Changing a two-helix minibinder against an ester cyclase

A phenylalanine on one of the target's strands, with a methionine and an isoleucine nearby, formed a greasy patch under the first helix of the starting binder. The target was an ester cyclase from Oceanospirillales, and the binder was a 71-residue design whose second helix reached toward charged residues at the edge of that patch. Structures and binding outcomes alike came from computational prediction, and nothing was measured.

Target sequence: MTSVNKSLVEKHIDLSWNKGKYGLLQQIVAKGFRYQTTFKDGFRDFEGYVEYVEDIRRAVPDLEVIVEEIMSEDDKVITFSTFCGSFNKPLFGMPANGKIIAFSAASVWIIHRGKIKEQTTMVDLAGLQKQLNA

Starting binder sequence: MDDDDRAAELRRELRQLLADLQEGIDEAEEDMREYRRRGDRDPRTDRRYDIFLRLYRFVEKLLRRAERAAR

The predicted pose of the binder on its target:
């Protein structure tokens, strides 16, 4: 079990979601990086992932991602994270309401030769919708 | 916020992640059945199924370990 893999994933989350430093992010992502979720859209490559991150960061300009739990074994890392911020634009098909919103996501990360090769993320959309409707 | 509370919360989170991965597996299986009915192949759907199943096995192993530690 290696703390190097946990640190790499924490750096990935910070560089992408918190800072938007994609040039630095690219340096810790493996060739052929793939991002996927349970959506039917298939995989995104690195460029597609950056576009996705930017869409969310524009909708939630005060976005902060907090890693609540992190664990690793072999070549894999699991994170449980909270995304916090104010919704200025519609997101995930939900209208903007200006509220401070927090939603959860769980991700599994695969590390290959010291770089992030794959990320699978499950977003708690039901929990988010409940907060927006309150 | 003590270690027992954190451990219980982690087990709950792992169970939810397993359920989400199972849903992804089920969705991929449904897509695969549709492609087979039409005589088509979609390597992306096959890969998605394989990835989700591999992740499911990994998370299941971690949950079983956490449950054993809780007695």
């Amino acid at each position: 079990m290696t703390s190097v893999n946990k640190s790499l994933v924490e750096k990935h989350i910070d560089l992408s979601w918190n800072k938007g430093k994609y040039g630095l992010l690219q340096q810790i992502v493996a060739k052929g990086f793939r991002y996927q979720t349970t959506f039917k859209d298939g995989f995104r490559d690195f460029e597609g992932y950056v576009e996705y991150v930017e869409d969310i960061r524009r909708a939630v300009p005060d976005l902060e991602v907090i890693v609540e739990e992190i664990m690793s074994e072999d070549d894999k890392v699991i994170t449980f994270s909270t995304f916090c911020g104010s919704f200025n634009k519609p997101l995930f098909g939900m209208p903007a309401n200006g509220k401070i919103i927090a939603f959860s996501a769980a991700s599994v990360w695969i590390i290959h030769r010291g770089k992030i090769k794959e990320q699978t993320t499950m977003v708690d959309l039901a929990g988010l919708q409940k907060q927006l409707n309150a | 916020m003590d270690d027992d509370d954190r451990a219980a919360e982690l087990r709950r989170e792992l169970r939810q992640l397993l359920a989400d991965l199972q849903e992804g597996i089920d969705e991929a299986e449904e897509d695969m059945r549709e492609y087979r009915r039409r005589g088509d192949r979609d390597p992306r759907t096959d890969r998605r199924y394989d990835i989700f199943l591999r992740l499911y096995r990994f998370v299941e192993k971690l949950l079983r370990r956490a449950e054993r530690a809780a007695r």

The first variant changed Arg54 to Asn in the binder's second helix, a probable improvement in predicted binding over the start. The arginine had formed a salt bridge with target Glu118 but also sat close to the like-charged Lys76. Asparagine only grazed Lys76, so relief from repulsion may have outweighed the lost bridge. This variant became the current lead, on which the next change was made.

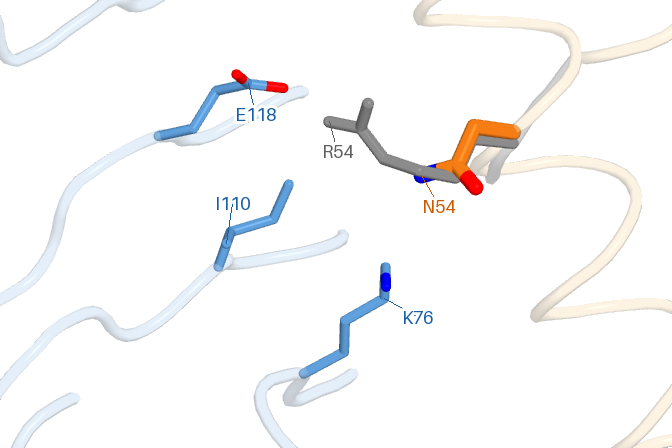
Binder Arg54 to Asn, with the old side chain in gray, the new one in orange, and target Lys76, Ile110 and Glu118 in blue. Each close-up shows one of several predicted models, with close polar atoms joined by dashes; the text counts only contacts that most of the models share.

With Glu13 to Tyr and Leu55 to Arg, the binder was predicted to hold far less tightly than the current lead. Glu13 had rested on target Phe80, and Leu55 on Lys76, Val108 and Thr120, but the variant had no reliable placement on the target. A positive charge in a largely nonpolar spot beside a lysine was a plausible cause, though the changes were not separated. Both were dropped.

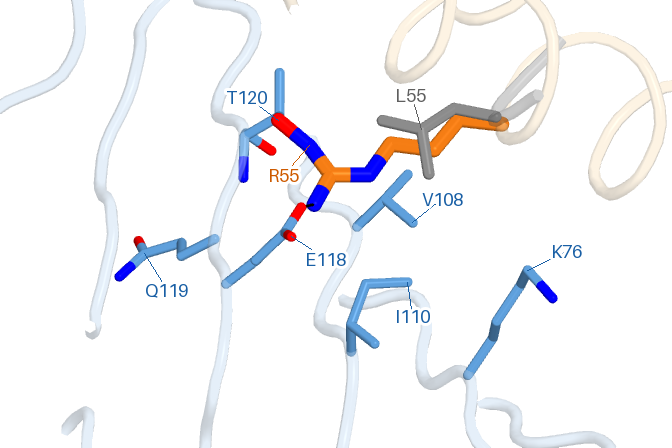
Binder Leu55 to Arg near target Lys76, Val108, Glu118 and Thr120.

In silico, Asp31 to Trp raised affinity for the target. In the current lead this first-helix aspartate had hardly reached target Lys40, whereas tryptophan lay against both Lys40 and Phe39. Its broad ring probably suited the phenylalanine and the hydrocarbon stem of the lysine. The change was kept.

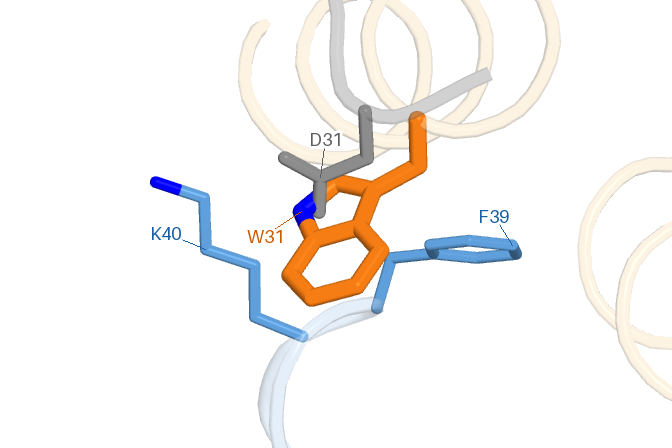
Binder Asp31 to Trp beside target Phe39 and Lys40.

Predicted affinity after Leu17 to Phe stood below that of the current lead. The first-helix leucine had fitted against target Ile78, Phe80 and Ala106. The ring left Ile78 and spread to Ser107, Val108 and Met122, while the second helix lost contacts with target Thr38, Lys76 and Asp74. The extra bulk may have pried that helix out of place, and the leucine stayed.

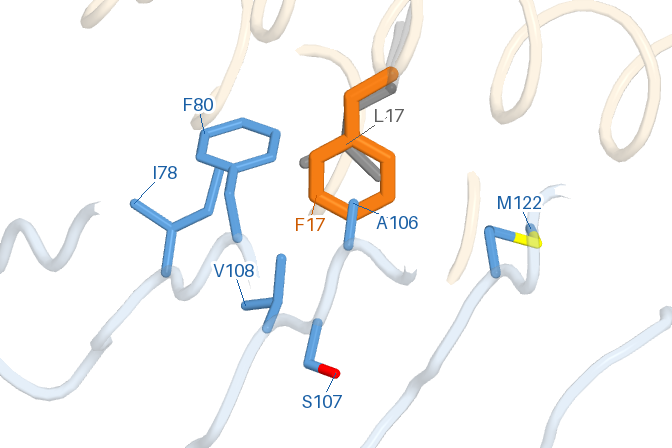
Binder Leu17 to Phe among target Ile78, Phe80, Ala106, Val108 and Met122.

The computed affinity conferred by Leu14 to Phe with Glu27 to Ala trailed that of the current lead by a wide margin. Both lay in the first helix, Leu14 against target Met71 and Phe80, and Glu27 against Lys40. The variant could not be positioned with confidence, leaving no contacts to explain the loss or assign it to either change. Neither was kept.

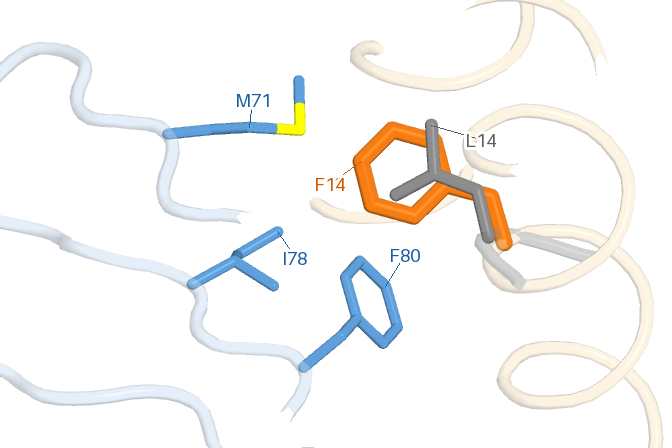
Binder Leu14 to Phe near target Met71, Ile78 and Phe80, with the variant laid onto the earlier design's pose.

Thr45 to Tyr with Phe52 to Ile, both in the second helix, was a probable impairment of predicted binding. Tyrosine touched target Phe39 just as threonine had. Phe52 had spanned target Thr38, Phe39, Thr120 and Met122, but isoleucine reached only Phe39. Binder Glu13 also came near the like-charged target Glu69. The shrunken footprint at position 52 seemed the likelier cause, without proof, and the pair was discarded.

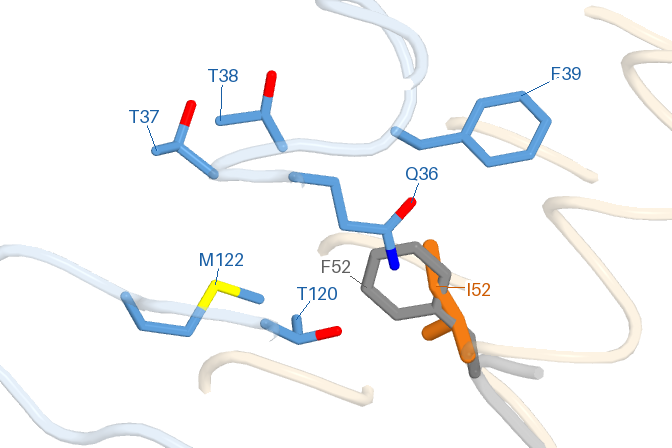
Binder Phe52 to Ile near target Thr38, Phe39, Thr120 and Met122.

The variant carrying Ala28 to Pro and Ile51 to Met was modelled as binding much less tightly than the current lead. Proline kept alanine's contact with target Phe39. Methionine brushed target Gln36 and Glu118 as isoleucine had, but missed Arg34. These small differences explained little, although proline lacks a backbone hydrogen-bond donor and may have strained the first helix. The variant was set aside.

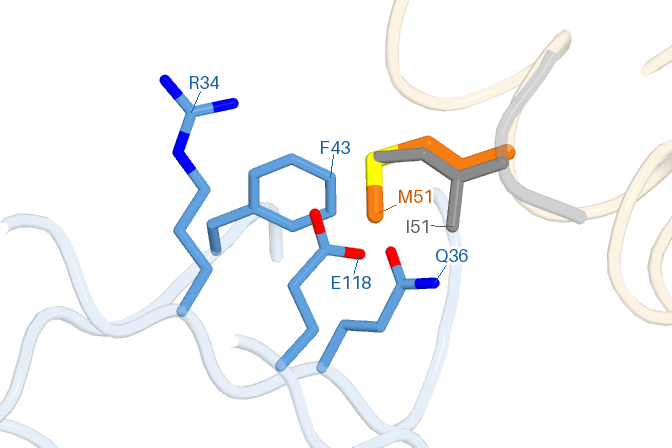
Binder Ile51 to Met near target Arg34, Gln36, Phe43 and Glu118.

In silico, Arg47 to Asp, Ile51 to Ser and Lys61 to Arg together increased affinity. On the second helix, Asp47 turned a like-charge encounter with target Arg34 into a salt bridge. Ser51 hydrogen-bonded to target Gln36 and Glu118, which isoleucine had merely skimmed, and touched Phe43. Arg61 preserved the lysine's bridges to target Glu73 and Asp74. Elsewhere, binder Leu21 gained contact with Met122, while Ala28 and Trp31 left Phe39. A better match to this polar edge was the likely reason, though no single change could be credited. All three were carried forward.

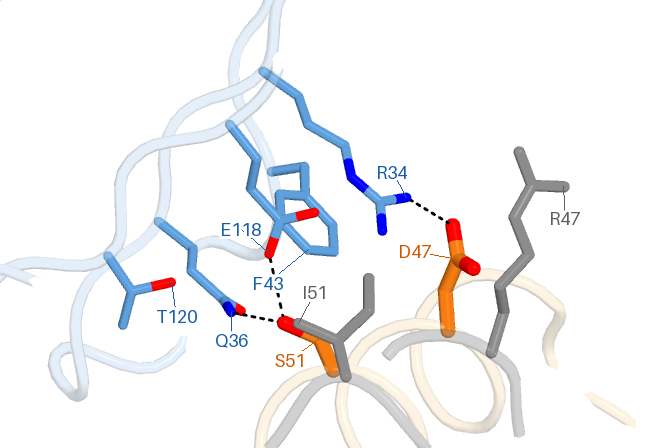
Binder Ile51 to Ser and Arg47 to Asp near target Arg34, Gln36, Phe43 and Glu118.

Modelled affinity after Asp20 to Ile fell far below that of the current lead. Both side chains lay against target Met122 from the first helix. Binder Leu21 lost Met122 and Ser51 lost Phe43, while Ala28 and Phe52 gained Phe39. This exchange did not account for so large a drop. The aspartate was retained.

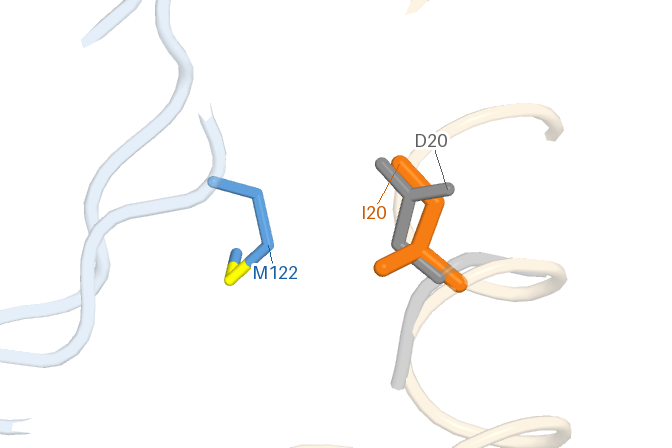
Binder Asp20 to Ile beside target Met122.

The affinity expected from Leu21 to Thr, one position along, trailed that of the current lead. Leucine had pressed against target Met122, which the shorter, more polar threonine scarcely reached. Binder Leu55 also lost target Lys76 and Ile110, suggesting that Leu21 helped seat the neighboring helix. The change was not kept.

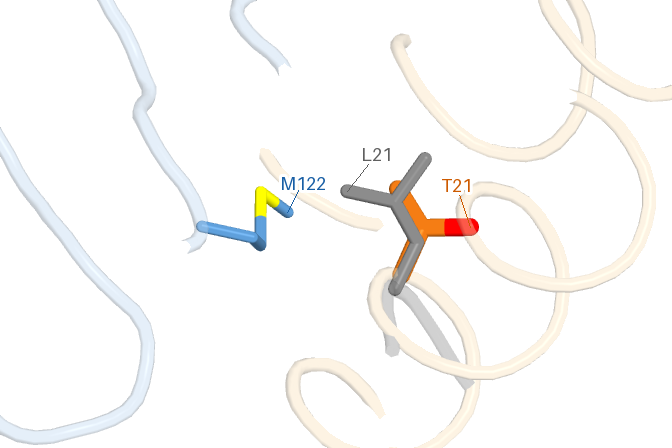
Binder Leu21 to Thr beside target Met122.

Leu21 to Ala was a probable impairment of predicted binding, and a large one. Alanine made no lasting contact with the target. Leu55 again lost Lys76 and Ile110, and binder Leu14 came off target Met71. The loss deepened as the side chain shrank, consistent with a need for nonpolar bulk here. Leu21 stayed.

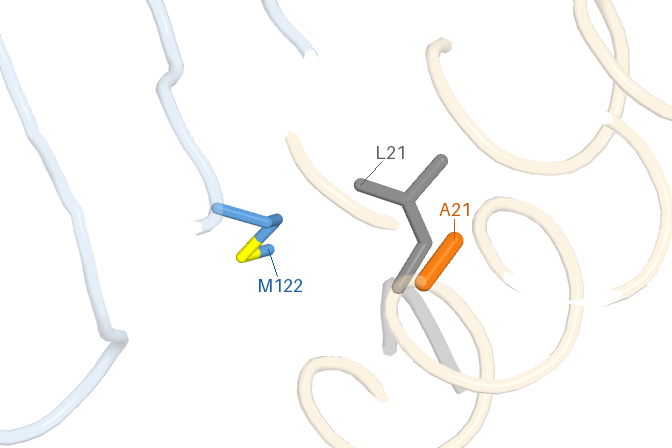
Binder Leu21 to Ala near target Met122.

The Glu27 to Gln variant was predicted to bind about as tightly as the current lead. Glutamate had leaned on target Lys40, whereas glutamine lightly touched Thr38, and binder Ser51 lost Phe43. The negative charge at position 27 appeared to matter little. The current lead was unchanged.

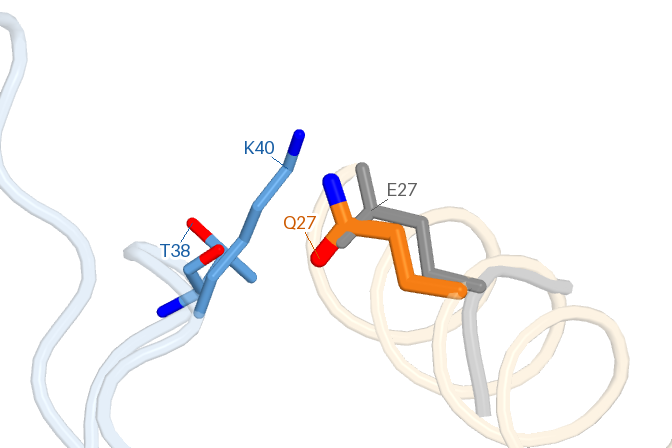
Binder Glu27 to Gln near target Thr38 and Lys40.

In silico, Gln16 to Leu with Arg44 to Glu strengthened binding. Neither original residue had held a stable contact with the target. Leu16, in the first helix, made none either, and Glu44, in the second, only grazed target Phe43. However, binder Ala28, Trp31 and Thr45 all settled onto Phe39, while Leu21 lost Met122 and Ser51 lost Phe43. The benefit was probably indirect, perhaps through how the helices sat, and could not be traced to one change. Both were kept.

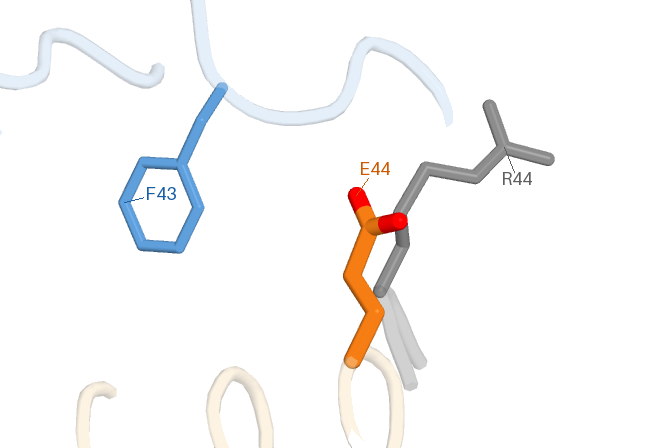
Binder Arg44 to Glu near target Phe43.

Predicted affinity after Leu14 to Phe, now made alone, stood roughly level with that of the current lead. The ring kept target Met71 and Phe80 and added Ile78. Binder Leu17 gained Ile78 and Met122, but Leu10 lost Glu69, Phe52 lost Met122 and Phe58 lost Glu73, so gains and losses may have cancelled. The earlier failure alongside Glu27 to Ala thus seemed to involve the alanine, the combination or the older design. The leucine remained.

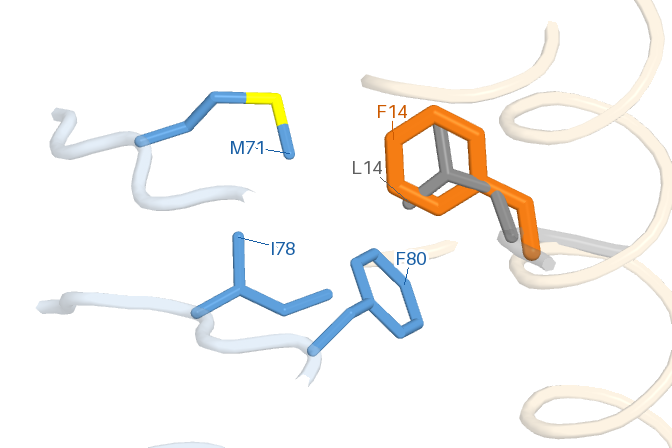
Binder Leu14 to Phe against target Met71, Ile78 and Phe80.

The computed affinity conferred by Glu9 to Arg about equalled that of the current lead. Neither side chain at this first-helix position engaged the target consistently, which probably explained why reversing the charge did so little. The change was not adopted.

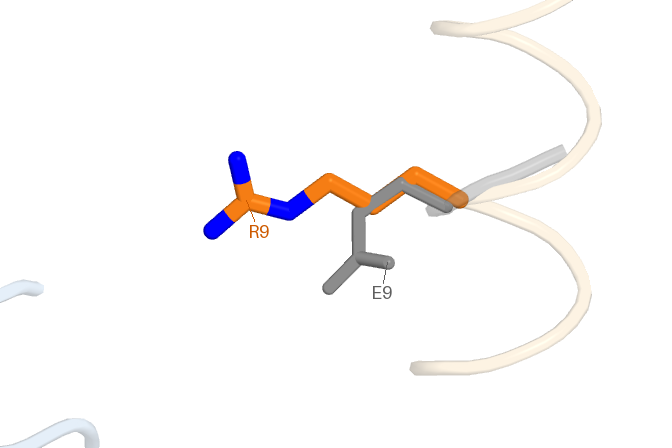
Binder Glu9 to Arg, with no target residue close enough to be drawn.

Leu14 to Phe combined with Leu17 to Phe was a probable severe impairment of predicted binding. Phe14 kept target Phe80 but lost Met71. Phe17 extended beyond the leucine's Phe80 and Ala106 to Ala105, Met122 and Asp124, and binder Leu55 lost Lys76 and Ile110. A ring had been tolerated at position 14 and costly at 17, and together they probably overcrowded the patch. The pair was dropped.

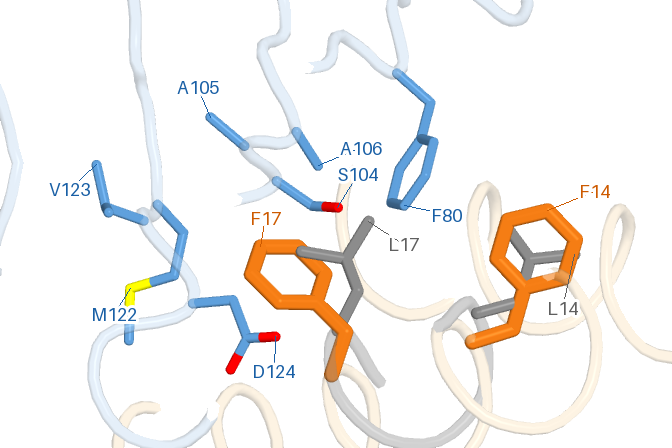
Binder Leu17 to Phe and Leu14 to Phe near target Phe80, Ala106, Met122 and Asp124, with the old binder laid onto the new pose.

The Leu14 to Gln variant was predicted to bind far less tightly than the current lead. Glutamine kept target Phe80 but lost Met71, and the binder shifted. Its Leu10 came away from Glu69, Met71 and Phe80, and its Asp20 approached the like-charged Asp124. New contacts from binder Met32 to Phe39 and Glu44 to Phe43 evidently did not compensate. Since leucine and phenylalanine had each been acceptable here, the polar amide was the likely problem. It was not kept.

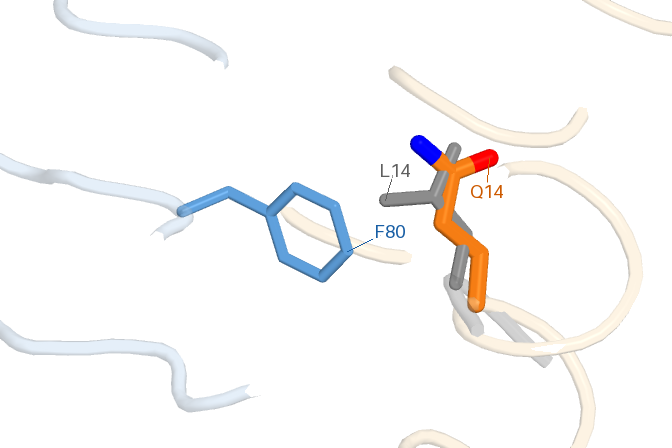
Binder Leu14 to Gln near target Phe80, with the old binder laid onto the new pose.

The best design overall carried Gln16 to Leu, Asp31 to Trp, Arg44 to Glu, Arg47 to Asp, Ile51 to Ser, Arg54 to Asn and Lys61 to Arg. Its interface was modelled with confidence, and its predicted binding was far better than that of the start.

Final binder sequence: MDDDDRAAELRRELRLLLADLQEGIDEAEEWMREYRRRGDRDPETDDRYDSFLNLYRFVERLLRRAERAAR

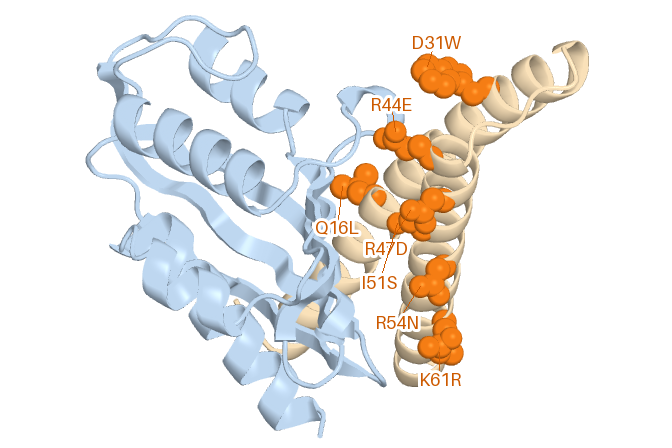
The whole final complex, with the target in pale blue, the binder in pale orange and side chains that differ from the start as orange spheres.

For this target, the predictions favored a well-fitted nonpolar core. Binder Leu10, Leu14 and Leu17 covered target Phe80 and its neighbors Met71 and Ala106, while Leu55, Phe58 and Leu62 covered the stretch around Ile78, Val108 and Ile110. Position 21 preferred leucine to smaller residues, even though its direct contact came and went. Target Phe39 offered another nonpolar anchor, met by binder Trp31, Phe52, Ala28 and Thr45.

Around that core, the predictions favored complementary polar groups: an acid at binder position 47 for target Arg34, a small hydroxyl at 51 for Gln36 and Glu118, and neutral asparagine at 54 beside Lys76. Arginines at 61 and 65 met the acidic edge at Glu73 and Asp74, Arg6 paired with Glu69, and Arg48 hydrogen-bonded to Gln36 and the backbone of Thr38 and Phe39. They disfavored glutamine at 14, a ring at 17, isoleucine at 20 and a smaller residue at 21. Arginine at 55, isoleucine at 52 and proline at 28 also looked worth avoiding, though each was seen only alongside another change.